Target, a translation elongation factor-like protein (possibly one domain of it): MEEKLIGKVTHYFTNIGVGVIEITEEILKVGDSIHVKGATTDFEQKIESMQIEHENVEEAKAGQTIGLKTEQSVRENDQVYKIVE

Starting nanobody (VHH): EVQLVESGGGVVQPGRSLRLSCAASGFTLSRSWMSWVRQAPGKGLEWIGDIFPAGSINYNPSLKSLVTISRDDSTNTLYLQMNSLRAEDTAIYYCAKILLSGRRLDYLWGKGTLVTVSS

Co-folded model of the target and the binder:
């Protein structure tokens, strides 16, 4: 299993379980798997939906900021990796 | 035009069940992030739960045993089933579309439906 750093968490909405992630590299698509790592955070999940600027999108590129539902709580500055094979 | 219309509210006795509906038009529910939220008289907004396109649902832990969110894609309708109703469940119940941009979380609200739990 190989992982590439693609961004970091910049905010988390605790009530709805949505993390805000700044994408700094690569392309992230619905269906991809990510690994979120931080001081209190270490989990993997599949991307099932994402929003950019109030719209559901199928992909996100470097320079964009996404929202996505996270399976566990995340914290600002947690690192986000795309899982590749 | 995007609209959300809740229905099914009314006066119910404690211990009874009630199902609320949220009819959506102008967008597809099954591709949207949706919430149920309530506001008791004189209180702030209380989040009930969310449903996401893949069907995953996130509930307020304090309400999880009492409520069930579901969605009928063929009728573009969101539901809230409430069981074992108590006086403190008296509130206006809203469905909402979740809209996110960066650190800003916005909602497109329905008009609400009043539920009164009274003996």
């Amino acid at each position: 299993m190989e992982e590439k750093l693609i961004g970091k968490v910049t905010h988390y909405f605790t009530n709805i379980g949505v993390g805000v992630i700044e994408i700094t590299e690569e392309i992230l698509k619905v269906g991809d798997s990510i690994h979120v790592k931080g001081a209190t955070t270490d989990f993997e999940q599949k991307i099932e939906s994402m929003q950019i600027e109030h719209e559901n999108v199928e992909e996100a590129k470097a320079g964009q900021t996404i929202g996505l539902k996270t399976e566990q709580s995340v914290r600002e500055n947690d690192q986000v990796y795309k899982i590749v094979e | 035009e995007v609209q959300l219309v809740e229905s099914g509210g009314g006066v119910v006795q404690p211990g009874r069940s009630l199902r609320l509906s949220c009819a959506a038009s102008g967008f597809t529910l099954s591709r949207s992030w949706m919430s149920w939220v309530r506001q008791a008289p004189g209180k702030g907004l209380e989040w009930i739960g969310d449903i996401f396109p893949a069907g995953s649902i996130n509930y307020n832990p304090s309400l999880k045993s009492l409520v069930t969110i579901s969605r009928d894609d063929s009728t573009n309708t969101l539901y809230l089933q409430m069981n074992s109703l108590r006086a403190e469940d008296t509130a206006i119940y809203y469905c909402a579309k979740i809209l996110l941009s960066g650190r800003r979380l916005d909602y497109l609200w329905g008009k609400g439906t009043l539920v009164t739990v009274s003996s």

The site combined a hydrophobic patch (target F13, I16 and V18) with a polar stretch from E48 to N56. The nanobody covered the patch with W33, W47, F52, L100 and L105, while its CDR3 backbone hydrogen-bonded to target Q51 and H54. Numbering runs sequentially along each chain, with no antibody scheme.

All structures and binding changes here came from a structure prediction model, and none was measured. Each round mutated the best design so far, called the template.

## Round 1: G102Y

G102 in CDR3 only grazed target F13, V20 and T65. When G102Y was introduced, predicted binding weakened. The tyrosine rested on target T65, but neighbouring S101 lost contact with target E53, so the ring may have displaced a loop that relied on glycine's compactness. The template was kept.

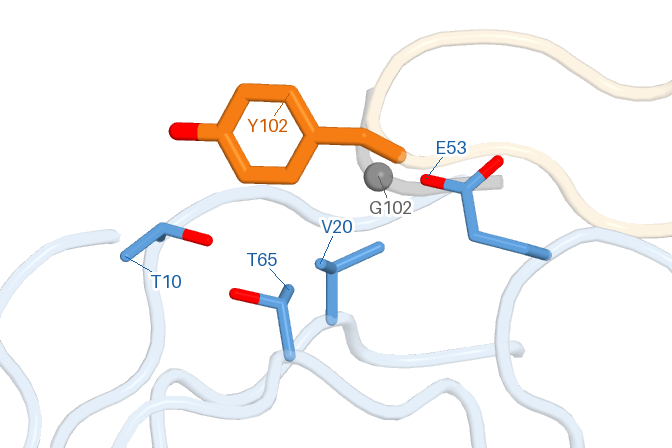
G102Y near target T10, V20, E53 and T65, with the old side chain gray, the new one orange and target residues blue. Only one of the repeated predictions is pictured each time, with dashes for its possible hydrogen bonds; the text follows the consensus of the predictions, so the two can differ.

## Round 2: S32P and F52R

S32 in CDR1 brushed target N56, and F52 in CDR2 lay against target V18 and K69. What this pair did to modelled binding was reduce it sharply, leaving no reliable pose. Proline could have distorted CDR1, or arginine could have been repelled by K69, but the effects could not be separated.

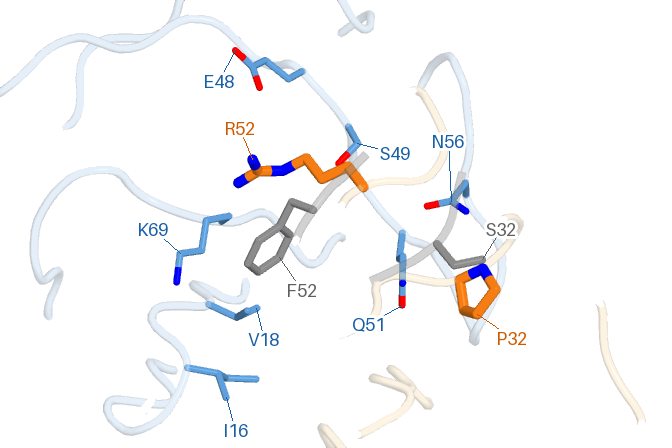
S32P and F52R with target V18, N56 and K69.

## Round 3: D50K

D50 in CDR2 sat against target I16. With D50K, predicted binding headed steeply downward. Lysine still touched I16 and nothing else changed, so the contacts did not explain the drop. A long, positive side chain may have been hard to accommodate beside that hydrophobic residue.

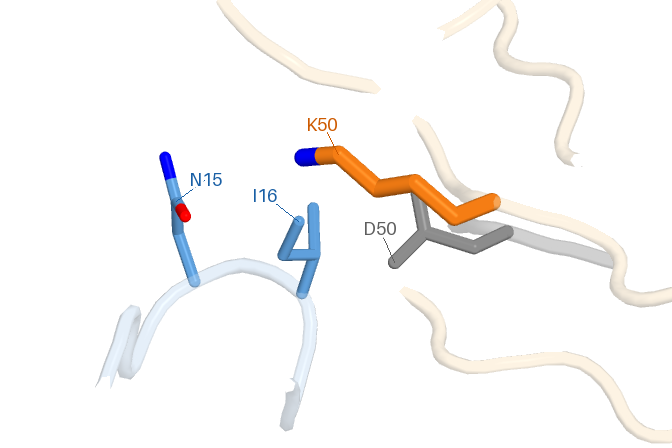
D50K beside target N15 and I16.

## Round 4: F52Y

This mutation added a hydroxyl to the CDR2 ring covering target V18 and K69. The sequence containing F52Y was predicted to bind more loosely. Tyrosine kept both contacts and hydrogen-bonded to the backbone of target I16, while binder I98 came away from I16. The new bond perhaps failed to repay the cost of burying a polar group.

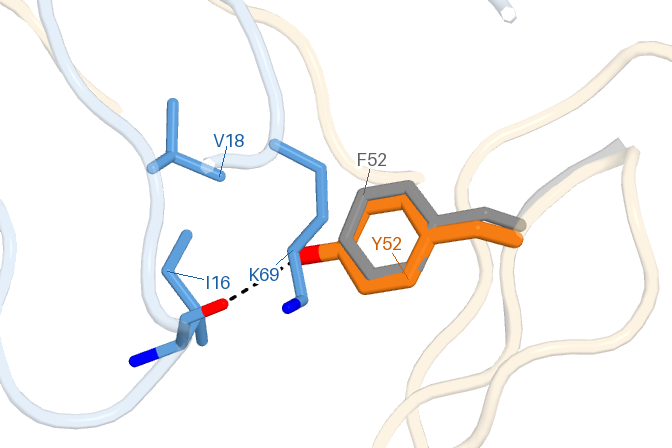
F52Y among target I16, V18 and K69.

## Round 5: F52L and L105N

F52 touched target V18 and K69, and L105 in CDR3 covered target F13 and I16. The double mutant's affinity was estimated to be far lower than the template's, and it could not be placed with confidence. Both mutations removed nonpolar surface facing the patch, a plausible cause, though neither was tested alone.

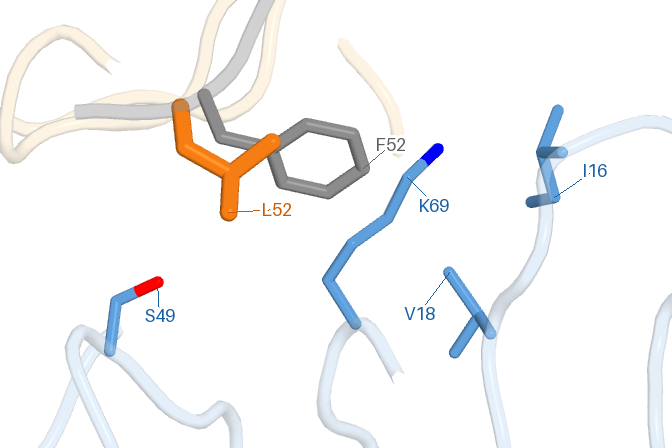
F52L with target I16, V18, S49 and K69.

## Round 6: L99Y

L99 in CDR3 leaned on target H54. The takeaway for L99Y was that computed binding deteriorated. Tyrosine still reached H54 and binder G102 gained a backbone hydrogen bond to target E53, but W33, L100 and S101 lost packing against target M50, G67 and E53, respectively. The larger ring probably disturbed the surrounding fit.

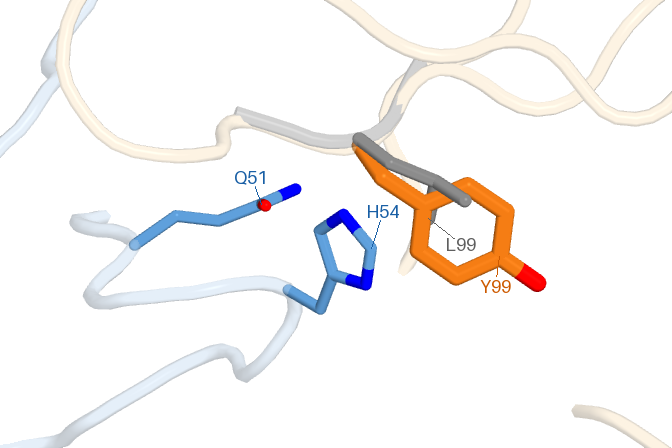
L99Y next to target Q51 and H54.

## Round 7: W33R and N58E

W33 in CDR1 nestled among target V18, M50, Q51, G67 and L68 and hydrogen-bonded to S49. N58 in CDR2 bonded to the backbone of target I16. When both mutations entered the template, predicted binding weakened greatly, and no trustworthy pose emerged. Losing tryptophan's broad, flat surface was a likely cause, but N58E could also have contributed.

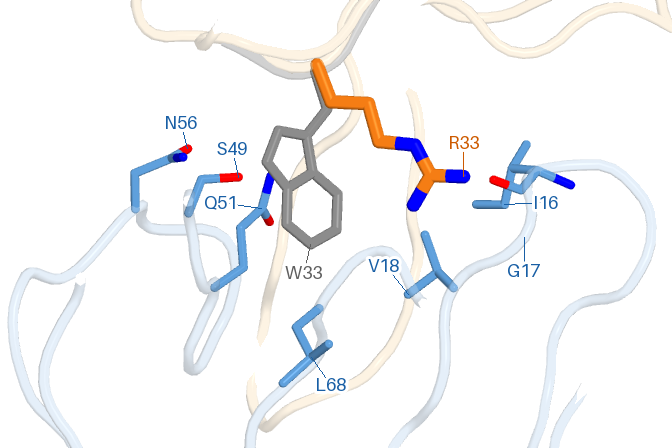
W33R laid onto the earlier design's pose, with target V18, S49, Q51 and L68.

## Round 8: R103Q

R103 in CDR3 hydrogen-bonded to the target's T10 backbone, touched H11 and formed a salt bridge with E76. R103Q did essentially nothing to predicted binding. Glutamine preserved the T10 and H11 contacts without the salt bridge, suggesting that the charge pair added little. The starting design remained the template.

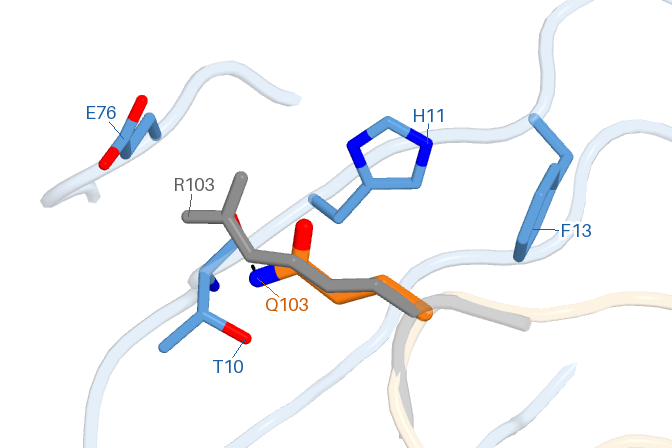
R103Q with target T10, H11, F13 and E76.

## Round 9: L100I

L100 in CDR3 contacted target F13 and G67, and its backbone bonded to Q51 and H54. For L100I, the direction of predicted binding was upward. Isoleucine kept F13 and the backbone bonds, trading G67 for packing against V18 and Q51. Branching nearer the backbone may have fitted this surface better or steadied the bonded segment. This variant became the template.

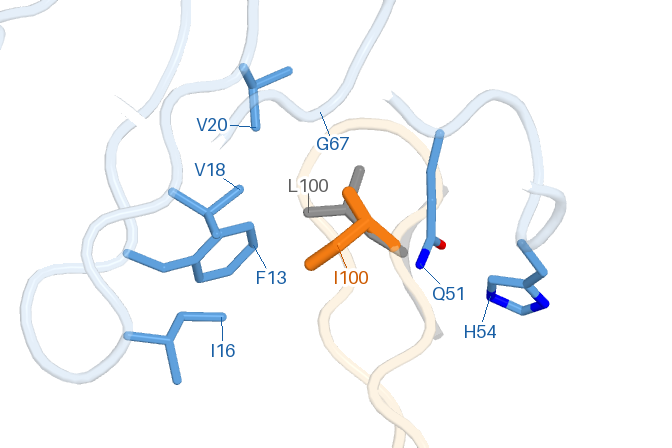
L100I among target F13, V18, Q51, H54 and G67.

## Round 10: W33I and I100L

W33 spanned target V18, S49, M50, Q51, G67 and L68, while I100 lay against F13, V18 and Q51. The sequence containing both mutations bound far more loosely in the prediction. I33 reached only Q51, and binder positions 98 and 100 lost their backbone bonds to that residue. Undoing the previous gain presumably cost something, and shrinking W33 likely added to it.

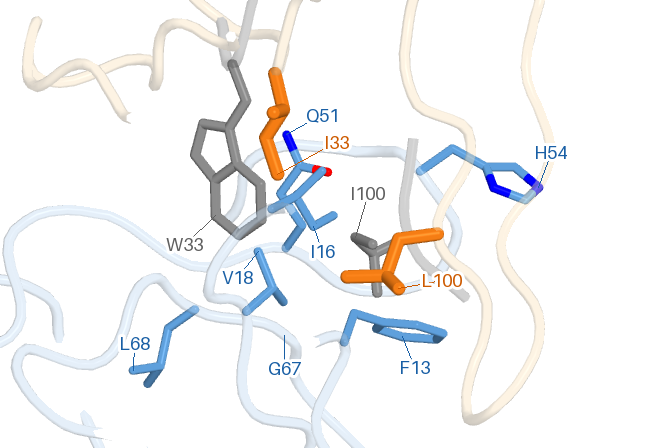
W33I and I100L with target F13, V18, Q51 and G67.

## Round 11: S32Y

S32 made only glancing contact with target N56. The S32Y variant's affinity was estimated to be much lower than the template's. Tyrosine merely skimmed target H54, E55 and N56. Binder D50 left target I16 for a salt bridge with K69, and F52 lost target V18. In this template, the ring seemed to shift the interface without finding a firm partner.

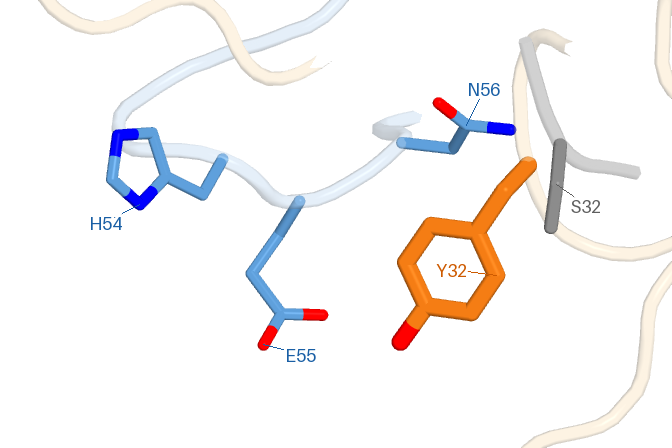
S32Y near target H54, E55 and N56.

## Round 12: D50L

D50 still held a charged side chain against target I16. The takeaway for D50L was improved binding in the model. Leucine kept that contact, and binder S56 gained a hydrogen bond to target E48, although some packing was lost elsewhere. Leucine outperforming both aspartate and lysine suggested that I16 preferred a nonpolar neighbour. D50L joined L100I in the template.

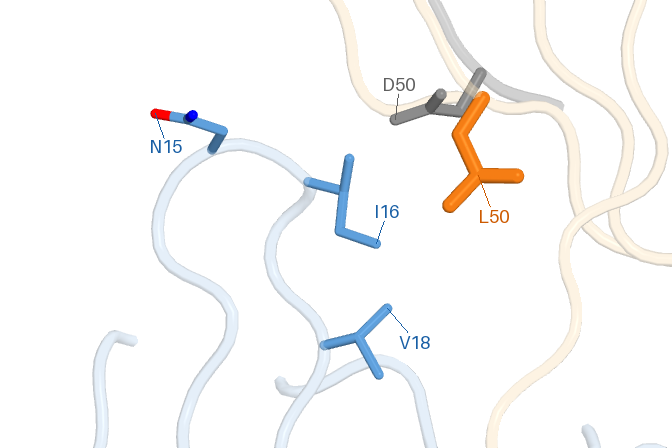
D50L beside target N15, I16 and V18.

## Round 13: F52D

F52 bridged target V18 and K69. When F52D was introduced, expected binding fell steeply. Aspartate made a salt bridge with K69 and a hydrogen bond to target S49, but it abandoned V18 and sat near the like-charged E48. Binder L50 and N58 also lost hold of target I16. Repulsion and lost hydrophobic contact probably outweighed the new polar bonds.

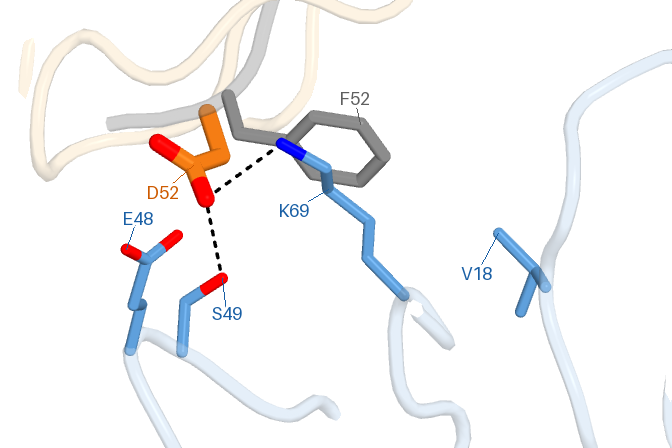
F52D with target V18, E48, S49 and K69.

## Round 14: S32Y and L99T

S32 scarcely reached target N56, and L99 rested on target H54. What the pair did to predicted binding was improve it. Y32 hydrogen-bonded to target E55, while T99 touched Q51 and H54 and hydrogen-bonded to H54. Binder N58 and S101 gained bonds to target K69 and E53, respectively, though W33 lost some contacts.

Since S32Y alone had fared badly, the smaller threonine may have let the tyrosine settle. However, L99T was never tested alone, and the template had also acquired D50L in between. Both mutations were carried forward.

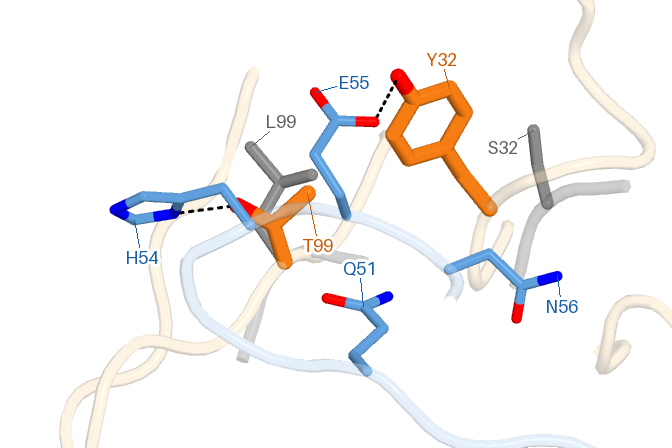
S32Y and L99T with target Q51, H54, E55 and N56.

## Round 15: S101R

S101 in CDR3 lay against target E53 and H54 and hydrogen-bonded to E53. With S101R, computed binding moved downward. Arginine kept the packing but lost the hydrogen bond and formed no salt bridge. Serine's short hydroxyl was apparently better placed for E53, and it stayed in the template.

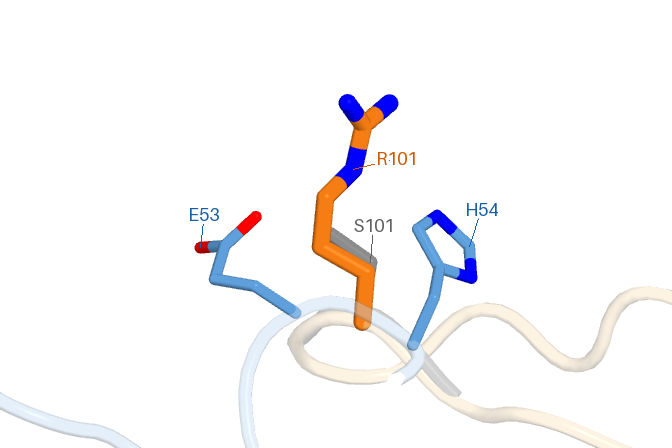
S101R beside target E53 and H54.

## Round 16: A54G and T99L

A54 in CDR2 lightly brushed target E48, while T99 touched Q51 and bonded to H54. The sequence containing both mutations was predicted to bind much more loosely. G54 gained a backbone bond to E48, but L99 kept only the H54 packing, and the bonds from Y32 to target E55 and N58 to target K69 disappeared. This echoed round 11, where Y32 also accompanied L99, although added flexibility from glycine could not be excluded.

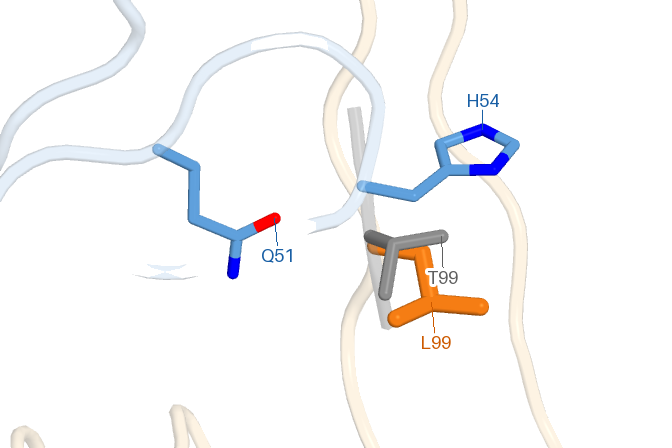
T99L next to target Q51 and H54.

## The best design and what the target wants

The round 14 template was the best overall. It carried S32Y, D50L, L99T and L100I, had a confidently modelled interface, and was predicted to bind far better than the start.

Final sequence: EVQLVESGGGVVQPGRSLRLSCAASGFTLSRYWMSWVRQAPGKGLEWIGLIFPAGSINYNPSLKSLVTISRDDSTNTLYLQMNSLRAEDTAIYYCAKITISGRRLDYLWGKGTLVTVSS

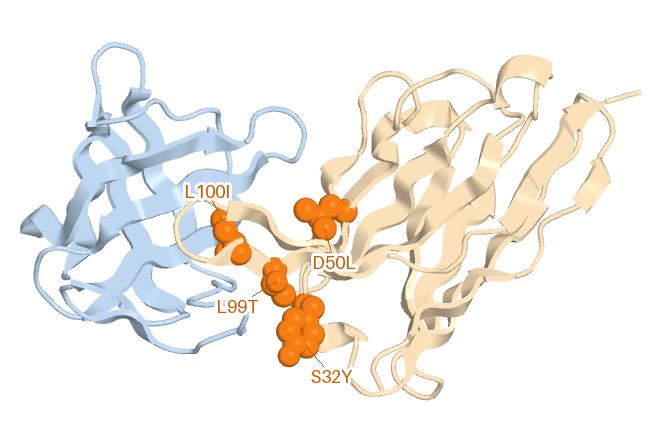
The whole final complex, with the target pale blue, the binder pale orange and side chains that differ from the start as orange spheres.

The predictions favored nonpolar cover for target F13, I16 and V18: tryptophan at binder position 33, leucine at 50, phenylalanine at 52 and isoleucine at 100, with W47 and L105 alongside. Along the polar stretch, they favored keeping the CDR3 backbone bonds to target Q51 and H54, with small hydroxyl side chains at 99 and 101 to meet H54 and E53. Tyrosine at 32 was favored only in the company of T99 and L50, where it bonded to target E55. Position 103 accepted either arginine or glutamine.

They disfavored charge at binder positions 50 and 52, even an added hydroxyl at 52, and bulky replacements at 99, 101 and 102. Both variants that replaced W33 also fared poorly, though each carried a second mutation. In these models, a new hydrogen bond or salt bridge was generally a poor trade when the binder gave up contact with target I16 or V18 to make it.